Fitting an antibody to a DsrE/DsrF-like protein

A surface that mixes charged side chains, nonpolar rings and exposed backbone poses a chemical problem: a binder must cover the nonpolar parts while replacing the water it strips from the polar ones. Here an antibody Fv faced such a site, spread over helices, strands and loops of a DsrE/DsrF-like family protein from Clostridiales Family XVII Incertae Sedis.

Target sequence: MVLRNIVNLMHEMPDLFIELVVHGAGLSLAVATETTLKDEIADLQDKGVTIAVCQNTMQAQNLTASDLLPGMTMVRAGIAEIVRRQQEGFSYVKP

Starting antibody: VH: QVQLVQSGAEVKKPGASVKVSCKASGYTFLNSKINWVRQATGQGLEWMGWMRAYTGKTGYAQKFQGRVTMTRNTSISTAYMELSSLRSEDTAVYYCARINLGADPRLARGMDVWGQGTTVTVSS VL: QSVLTQPPSVSAAPGQKVTISCSGSSSNIGRRFVYWYQQLPGTAPKLLIYSNNYRASGIPDRFSGSKSGTSATLGITGLQTGDEADYYCGTFDPLDNARWVFGGGTKLTVL

Predicted starting complex, target first:
């Protein structure tokens, strides 16, 4: 679902920077032993999508970077990253 | 400090194979996609394909499909490119170059670090 | 023949400005990010400009990139003799096997 929506977006709109912010209950998508979307996440990264992972959520779940799929970008707070990118001119899209 | 160091020059006969190595250091190898690009003397850059360090998945340029194999050994942070059925037209400098997948969105799509190049000469 | 067309050479005197063009189509430059690489004689290529107009780390602001329609431009001001190099534009297509395409290259001479 998320992969298909992003691919459709790339087809329709040129010159996009795409960041998928993973926080809260969504963190399991990025955890190597929990995720069912390993190949889909790798495909997104290969297409140039940045996966940002909330460190506050990781700390709350007693996780470290070594628990995650590779190629993740660490951000202190997912909600702050979303706000910061919007201040920089990014559009927010809830998948 | 981030660097890619390639194996030394090779001289091969037509019909042989060559395998070039590319050892990464100063960053987390699994966070990258390794591209291979070649350049014949006095010519431009020619993209050959990519290999994703984590999964081993590859994407080859059509011109090289069936002759090129890109692999890695994650325990020593090393990528490999093997080209078979060599011809004189394969004489070139072969470069590895990384795309770092954990970077800022603006940087995620560039080949920002290149190896020094490996000269492969194919002659009888 | 390269899908991305660059002039084979350009030249200008030290201190002057030069531009290097990269012409493509709606299927590449028109919808994909453009990258610029510098290759000094005898060395590997080095990333100068990524995502159309951002400078790579350590690249001075006299190097600039821009894109309009199906064409991209690398601008270099305050030319120095150390800028003599080959310059390549490139694009990457995330929806076509993440394939990279390079222009044919432009030799810059500083006279």
């Amino acid at each position: 679902m998320v992969l298909r929506n992003i691919v459709n977006l790339m087809h329709e709109m040129p010159d996009l920077f795409i960041e998928l912010v993973v926080h809260g209950a969504g963190l399991s998508l990025a955890v190597a032993t929990e995720t069912t979307l390993k190949d889909e996440i790798a495909d997104l990264q290969d297409k140039g999508v940045t996966i940002a992972v909330c460190q506050n959520t990781m700390q709350a779940q007693n996780l470290t970077a070594s628990d995650l799929l590779p190629g993740m970008t660490m951000v202190r707070a997912g909600i702050a990253e979303i706000v910061r990118r919007q201040q920089e001119g990014f559009s927010y899209v809830k998948p | 400090q981030v660097q890619l160091v390639q194996s030394g020059a090779e001289v091969k006969k037509p019909g042989a194979s060559v395998k070039v190595s590319c050892k990464a250091s100063g960053y987390t190898f699994l966070n990258s996609k390794i591209n291979w690009v070649r350049q014949a003397t006095g010519q431009g850059l020619e993209w050959m394909g990519w290999m994703r360090a984590y999964t081993g998945k590859t994407g080859y340029a059509q011109k090289f499909q069936g002759r090129v194999t890109m692999t890695r050994n994650t325990s020593i942070s090393t990528a490999y490119m093997e080209l078979s059925s060599l011809r004189s037209e394969d004489t070139a400098v072969y470069y590895c170059a990384r795309i770092n997948l954990g970077a800022d969105p603006r940087l995620a799509r560039g080949m920002d670090v290149w190896g020094q190049g490996t000269t492969v000469t194919v002659s009888s | 023949q390269s899908v991305l067309t660059q002039p084979p050479s350009v030249s200008a005197a030290p201190g002057q400005k030069v531009t290097i063009s990269c012409s493509g189509s709606s299927s590449n430059i028109g919808r994909r990010f453009v990258y610029w690489y510098q290759q000094l004689p005898g060395t590997a290529p080095k990333l100068l400009i990524y995502s159309n107009n951002y400078r790579a780390s350590g690249i001075p602001d006299r190097f600039s990139g821009s894109k309009s329609g199906t064409s991209a431009t690398l601008g270099i001001t305050g030319l120095q003799t150390g800028d003599e190099a080959d310059y390549y534009c490139g694009t990457f297509d995330p929806l076509d096997n993440a394939r990279w395409v390079f222009g044919g290259g432009t030799k810059l001479t500083v006279l």

All structures and outcomes below were computed rather than measured, so real binding may differ. Numbering is sequential along each chain. Antibody residues are marked heavy or light, and all others belong to the target.

1. Per the model, heavy L30R probably impaired recognition of the target relative to the starting design. Heavy Leu30, in CDR-H1, had rested against Pro70, a natural pairing of nonpolar side chains. The mutant could not be placed reliably on the target, so its contacts were unknown, but a charged arginine was plausibly a poorer partner for the proline ring. Leucine stayed.

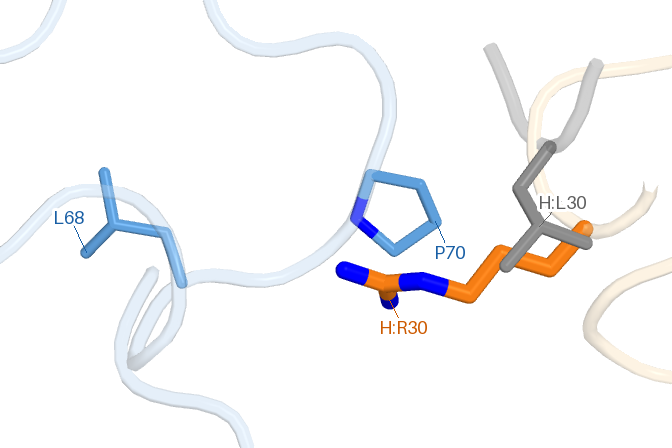
Heavy L30R near target Leu68 and Pro70, with the old side chain gray, the new one orange and target residues blue. Here and below, any dashes link polar atoms that lie close in one sampled model; the text counts only contacts that most of the models share.

2. With heavy D104S, predicted binding came out about equal to that of the starting design. Heavy Asp104, in CDR-H3, had formed a salt bridge with Arg85, whereas serine only grazed Thr50 and Arg85. Heavy Ala103 gained a backbone hydrogen bond to Thr73, and light Asn52 lost its bond to Asp15. The salt bridge was apparently worth little, or its loss was offset. The substitution was not kept.

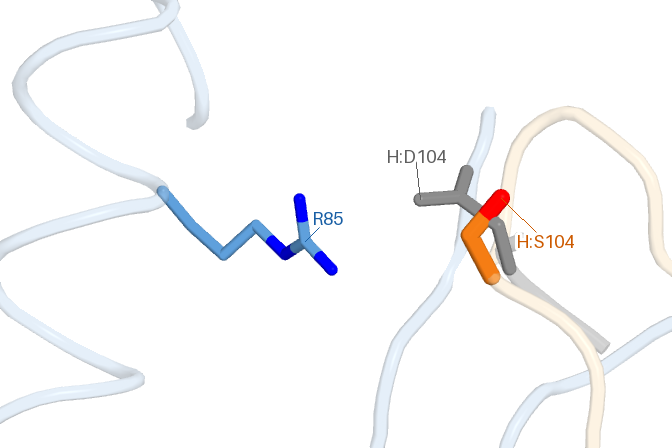
Heavy D104S beside target Arg85.

3. Carrying heavy N31D, heavy K33Q and light R31S, the antibody was predicted to bind far more weakly than the starting design. The original residues had all hydrogen-bonded to target backbone: heavy Asn31 at Gly71, heavy Lys33 at Asp46 and light Arg31 at His11. No dependable complex emerged. Such bonds require the right reach and donor groups, which the replacements may have lacked, though no single substitution could be blamed.

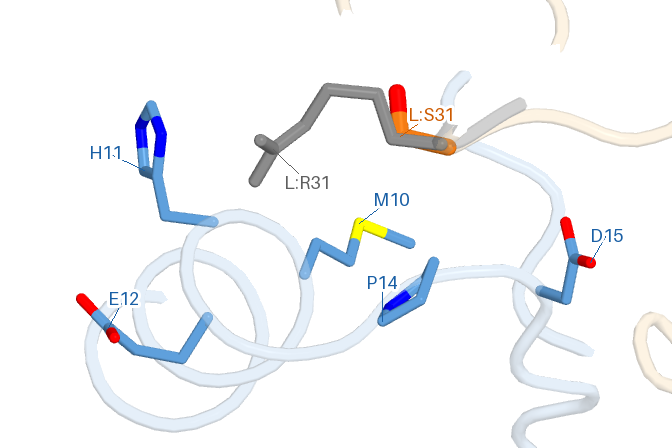
Light R31S, laid onto the earlier pose, near target His11, Pro14 and Asp15.

4. The light F33E mutant underperformed the starting design in the prediction. Light Phe33, in CDR-L1, had lain against Asp15, Leu16 and Phe17. The mutant's position was uncertain, but glutamate would remove an aromatic surface and bring a negative charge close to Asp15, either of which could explain the result.

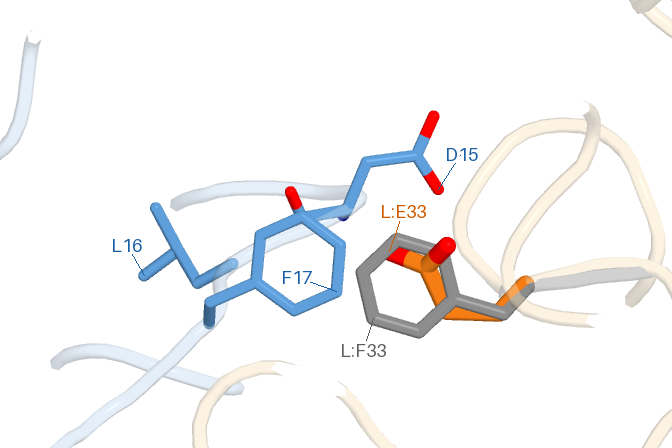
Light F33E, laid onto the earlier pose, with target Asp15, Leu16 and Phe17.

5. Judged against the starting design, the heavy A53P mutant's modelled hold on the target was firmer. Neither alanine nor proline at this CDR-H2 position touched the target consistently, although heavy Leu101 gained contact with Gly71. The contacts explained little. Because proline restricts backbone motion, it may have steadied its neighbors, heavy Arg52 and heavy Tyr54, which both met the target. This mutant became the best design so far.

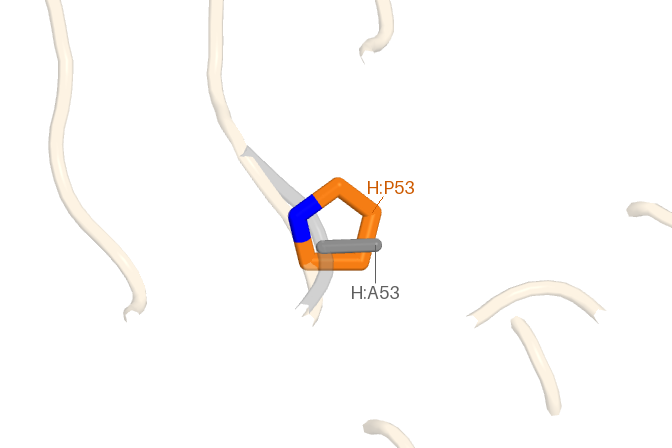
Heavy A53P, with no target residue close enough to be drawn.

6. Heavy K33N, heavy R52Y and light Y54L added up to a large predicted setback from the best design so far. Heavy Arg52 had formed a salt bridge with Asp46 and hydrogen bonds to Gln45 and the Ala42 backbone. Heavy Lys33 had also engaged Asp46, and light Tyr54 had leaned on Phe17. The model found no convincing arrangement for the mutant. Removing positive charge around Asp46 was a likely contributor.

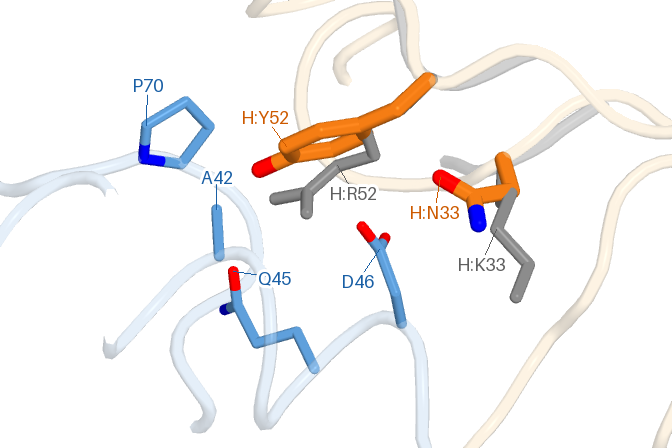
Heavy R52Y and K33N, laid onto the earlier pose, near target Ala42, Gln45 and Asp46.

7. According to the model, heavy A103P, heavy R106L and light L95D probably impaired recognition severely compared with the best design so far. Heavy Arg106 had covered Phe17 and Phe90 and paired with Glu88, despite the nearby positive charge of Arg85. Light Leu95 had touched Val7, Met10 and His11, while heavy Ala103 had made only glancing contact. Leucine could not replace the salt bridge, but without a trustworthy structure or separate mutants the cause remained open.

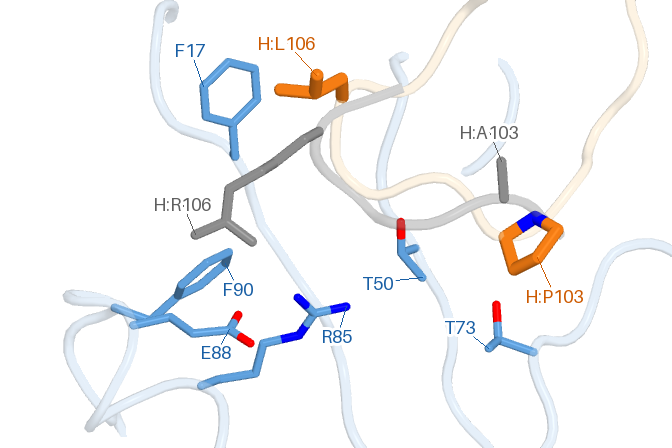
Heavy R106L and A103P near target Phe17, Thr50, Thr73, Glu88 and Phe90.

8. With heavy D104W and P105N, computed binding came out weaker than for the best design so far. Heavy Asp104 had paired with Arg85, and heavy Pro105 had nestled against Glu19, Thr50 and Arg85. Neither replacement kept a steady contact, and heavy Leu107 took over from heavy Arg106 against Phe17. Since serine had been tolerated at heavy position 104, tryptophan's bulk or the missing proline seemed a likelier cause than the lost charge.

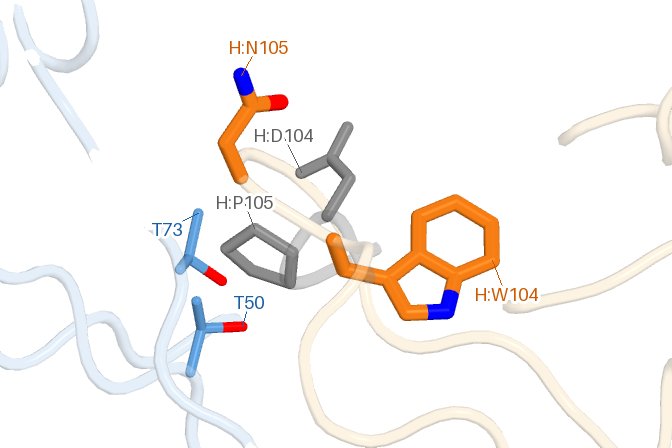
Heavy P105N and D104W near target Thr50 and Thr73, with the old binder laid onto the new pose.

9. Carrying heavy R106V and light F33Y, the antibody was greatly impaired in predicted binding relative to the best design so far. Both original residues had bordered Phe17, and the mutant had no reliable placement. Valine lacked the length and charge with which heavy Arg106 had reached Glu88, while tyrosine's hydroxyl may have crowded the loop from Asp15 to Phe17. As in mutant 7, the arginine's loss was suspect but not isolated.

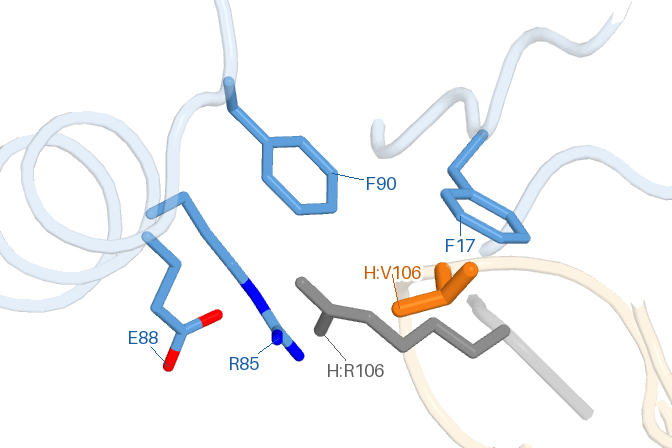
Heavy R106V, laid onto the earlier pose, with target Phe17, Arg85, Glu88 and Phe90.

10. The pair heavy Y54R and light F92M fell far short of the best design so far in the model. Heavy Tyr54 had lain across Lys38, Leu69 and Pro70, and light Phe92 against Lys47. The new contacts could not be established. Both substitutions exchanged a flat ring for a flexible chain, and the arginine may also have been repelled by Lys38.

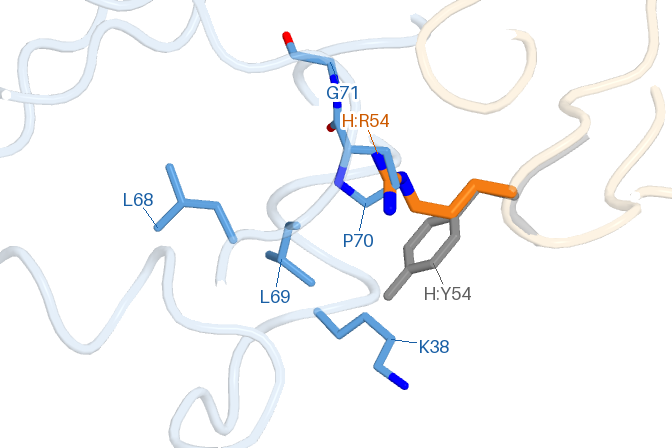
Heavy Y54R, laid onto the earlier pose, near target Lys38, Leu69 and Pro70.

11. Judged against the best design so far, the mutant with heavy R109L, light R31L and light L95G had a looser predicted hold. Heavy Leu109 still touched Gly48 and added Lys47. Light Leu31 kept its Pro14 contact and its main-chain bond with Asp15, but lost the hydrogen bond to the His11 backbone. Light Gly95 gave up Val7, Met10 and His11. Heavy Asn31 replaced heavy Leu30 against Pro70, and packing on Gln45 and Asp46 thinned, suggesting a cost spread across the interface.

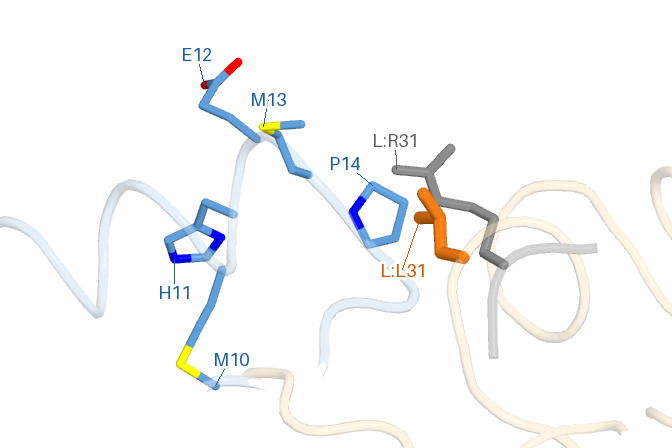
Light R31L beside the target stretch from Met10 to Pro14.

12. Light R31N, N52Y and Y54H amounted to a predicted setback from the best design so far. Light Asn31 still touched Pro14 but lacked the earlier hydrogen bonds to the backbone of His11 and Asp15. In CDR-L2, light Tyr52 lost asparagine's bond to Asp15, and light His54 lost tyrosine's contact with Phe17. These uncompensated losses along one target segment probably accounted for the decline together.

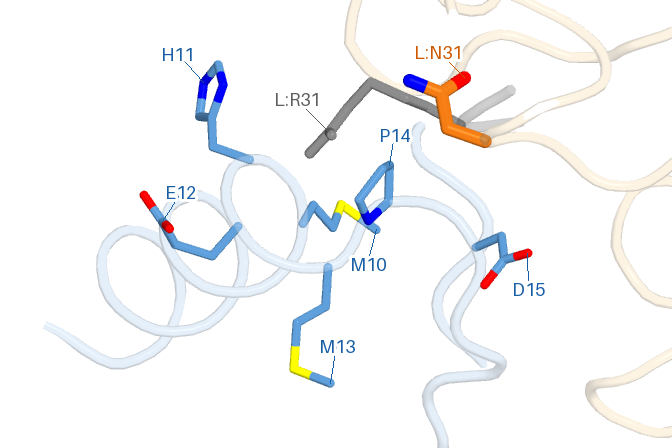
Light R31N beside the target stretch from Met10 to Asp15.

13. Per the model, heavy G102R, heavy A108V and light Y54I probably left recognition far poorer than in the best design so far. Heavy Gly102 had bonded through its backbone to Thr73, heavy Ala108 had brushed Gly48 and Thr50, and light Tyr54 had met Phe17. With no credible complex to inspect, crowding of CDR-H3 by larger side chains and loss of the aromatic contact were both possible explanations.

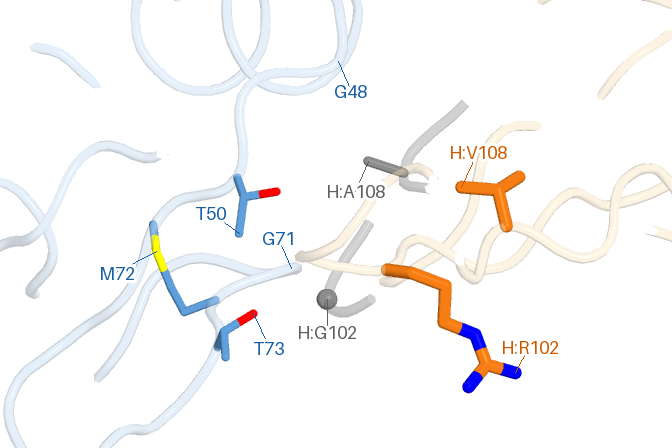
Heavy G102R and A108V near target Gly48, Thr50, Gly71 and Thr73.

14. With heavy G102H, heavy D104W and light R31Y, expected binding came out much weaker than for the best design so far. The original residues had made polar contacts with Thr73, Arg85 and the His11 backbone, respectively. Each was replaced by a bulky ring that may not have fitted, although the predicted complex was too uncertain to show this.

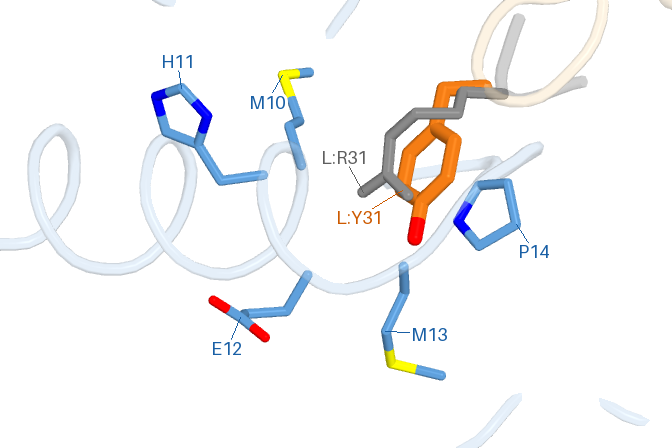
Light R31Y near target Met10, His11 and Pro14.

15. Carrying light L95D and A98K, the antibody improved in predicted binding over the best design so far. In CDR-L3, light Asp95 traded leucine's nonpolar contacts for a hydrogen bond to His11. Where alanine had scarcely reached Asp46, light Lys98 lay along Asp46 and Lys47 and formed a salt bridge with Asp43. Better polar matching may have outweighed losses elsewhere, including heavy Leu101's contact with Gly71. Both substitutions were kept. Light L95D had also been in mutant 7, a reminder that a poor combination need not condemn each member.

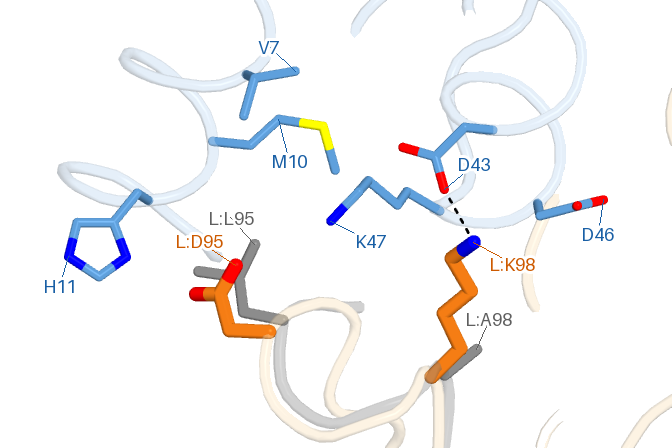
Light L95D and A98K near target Met10, His11, Asp43, Asp46 and Lys47.

16. The set heavy G102T, heavy G110A and light R32L outperformed the best design so far in the calculation. Heavy Thr102 preserved the backbone bond to Thr73 and added contact with Gly71, while light Leu32 settled against Pro14, which arginine had only skimmed. Heavy Ala110 made no steady contact but may have stiffened CDR-H3. Heavy Arg109 gained a hydrogen bond to the Pro14 backbone as light Arg31 lost its bond to His11. Closer packing was a plausible explanation, and all three substitutions were carried forward.

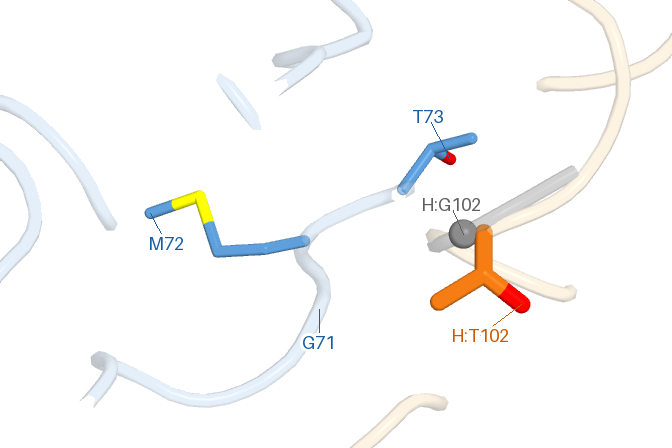
Heavy G102T with target Gly71, Met72 and Thr73.

17. Against the best design so far, the mutant with heavy R52T and light Y54P had a far looser modelled hold. Heavy Thr52 hydrogen-bonded to Asp46 but lost arginine's salt bridge and its contacts with Ala42 and Gln45. Light Pro54 no longer rested on Phe17. New contacts from heavy Leu101 to Gly71 and from heavy Arg109 to the Lys47 backbone apparently could not compensate.

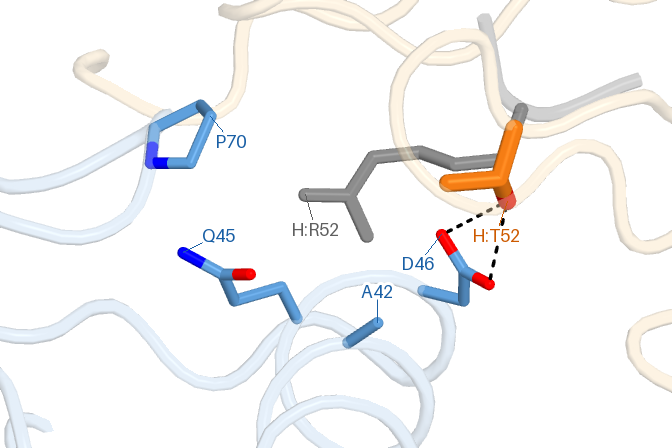
Heavy R52T near target Ala42, Gln45 and Asp46.

18. Heavy A103L was a predicted setback from the best design so far. Alanine had lightly touched Thr50 and Thr73, whereas heavy Leu103 formed a backbone hydrogen bond to Thr50. Heavy Thr102 also gained contact with Met72, and light Pro94 with Pro14. These gains did not explain the decline, and alanine was retained.

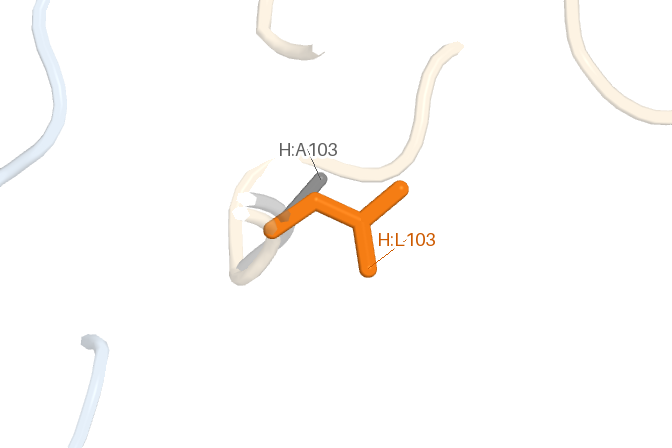
Heavy A103L, with no target residue near enough to be drawn.

The best design overall was mutant 16, which combined heavy A53P, G102T and G110A with light R32L, L95D and A98K. It was predicted to bind far better than the starting antibody, and its interface was modelled with confidence.

Final sequence: VH: QVQLVQSGAEVKKPGASVKVSCKASGYTFLNSKINWVRQATGQGLEWMGWMRPYTGKTGYAQKFQGRVTMTRNTSISTAYMELSSLRSEDTAVYYCARINLTADPRLARAMDVWGQGTTVTVSS VL: QSVLTQPPSVSAAPGQKVTISCSGSSSNIGRLFVYWYQQLPGTAPKLLIYSNNYRASGIPDRFSGSKSGTSATLGITGLQTGDEADYYCGTFDPDDNKRWVFGGGTKLTVL

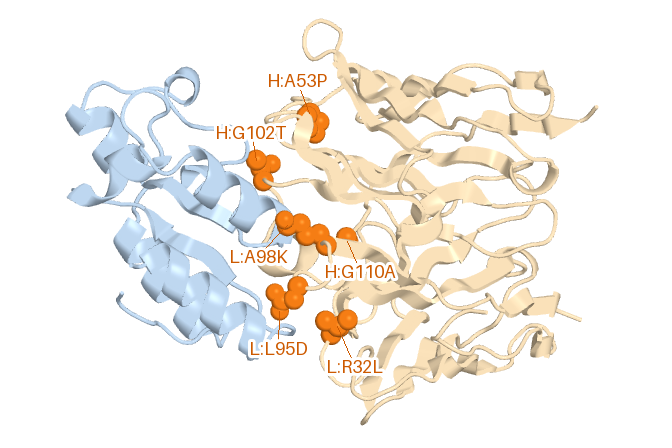
The final complex, with the target pale blue, the antibody pale orange and side chains that differ from the start as orange spheres.

Taken together, the predictions favored long, positive side chains facing the helix that carries Asp43 and Asp46, supplied by heavy Lys33, heavy Arg52 and light Lys98. Nearby, light Asp95 paired with His11 and Lys47 in the final complex. Around Phe17 they favored aromatic light Phe33 and light Tyr54, together with heavy Arg106 reaching to Glu88. The target's prolines suited nonpolar surfaces: heavy Leu30 and heavy Tyr54 at Pro70, and light Leu32 at Pro14. Within the heavy loops, compact residues fared best, namely proline at 53 and 105, threonine at 102 and alanine at 103.

Single substitutions argued against arginine at heavy 30, glutamate at light 33 and leucine at heavy 103, while the charge at heavy 104 appeared dispensable. Combined substitutions, which said less about any one position, pointed away from adding bulk at heavy 102 and 104, replacing heavy Arg52 or Arg106, or removing the aromatic residues around Phe17.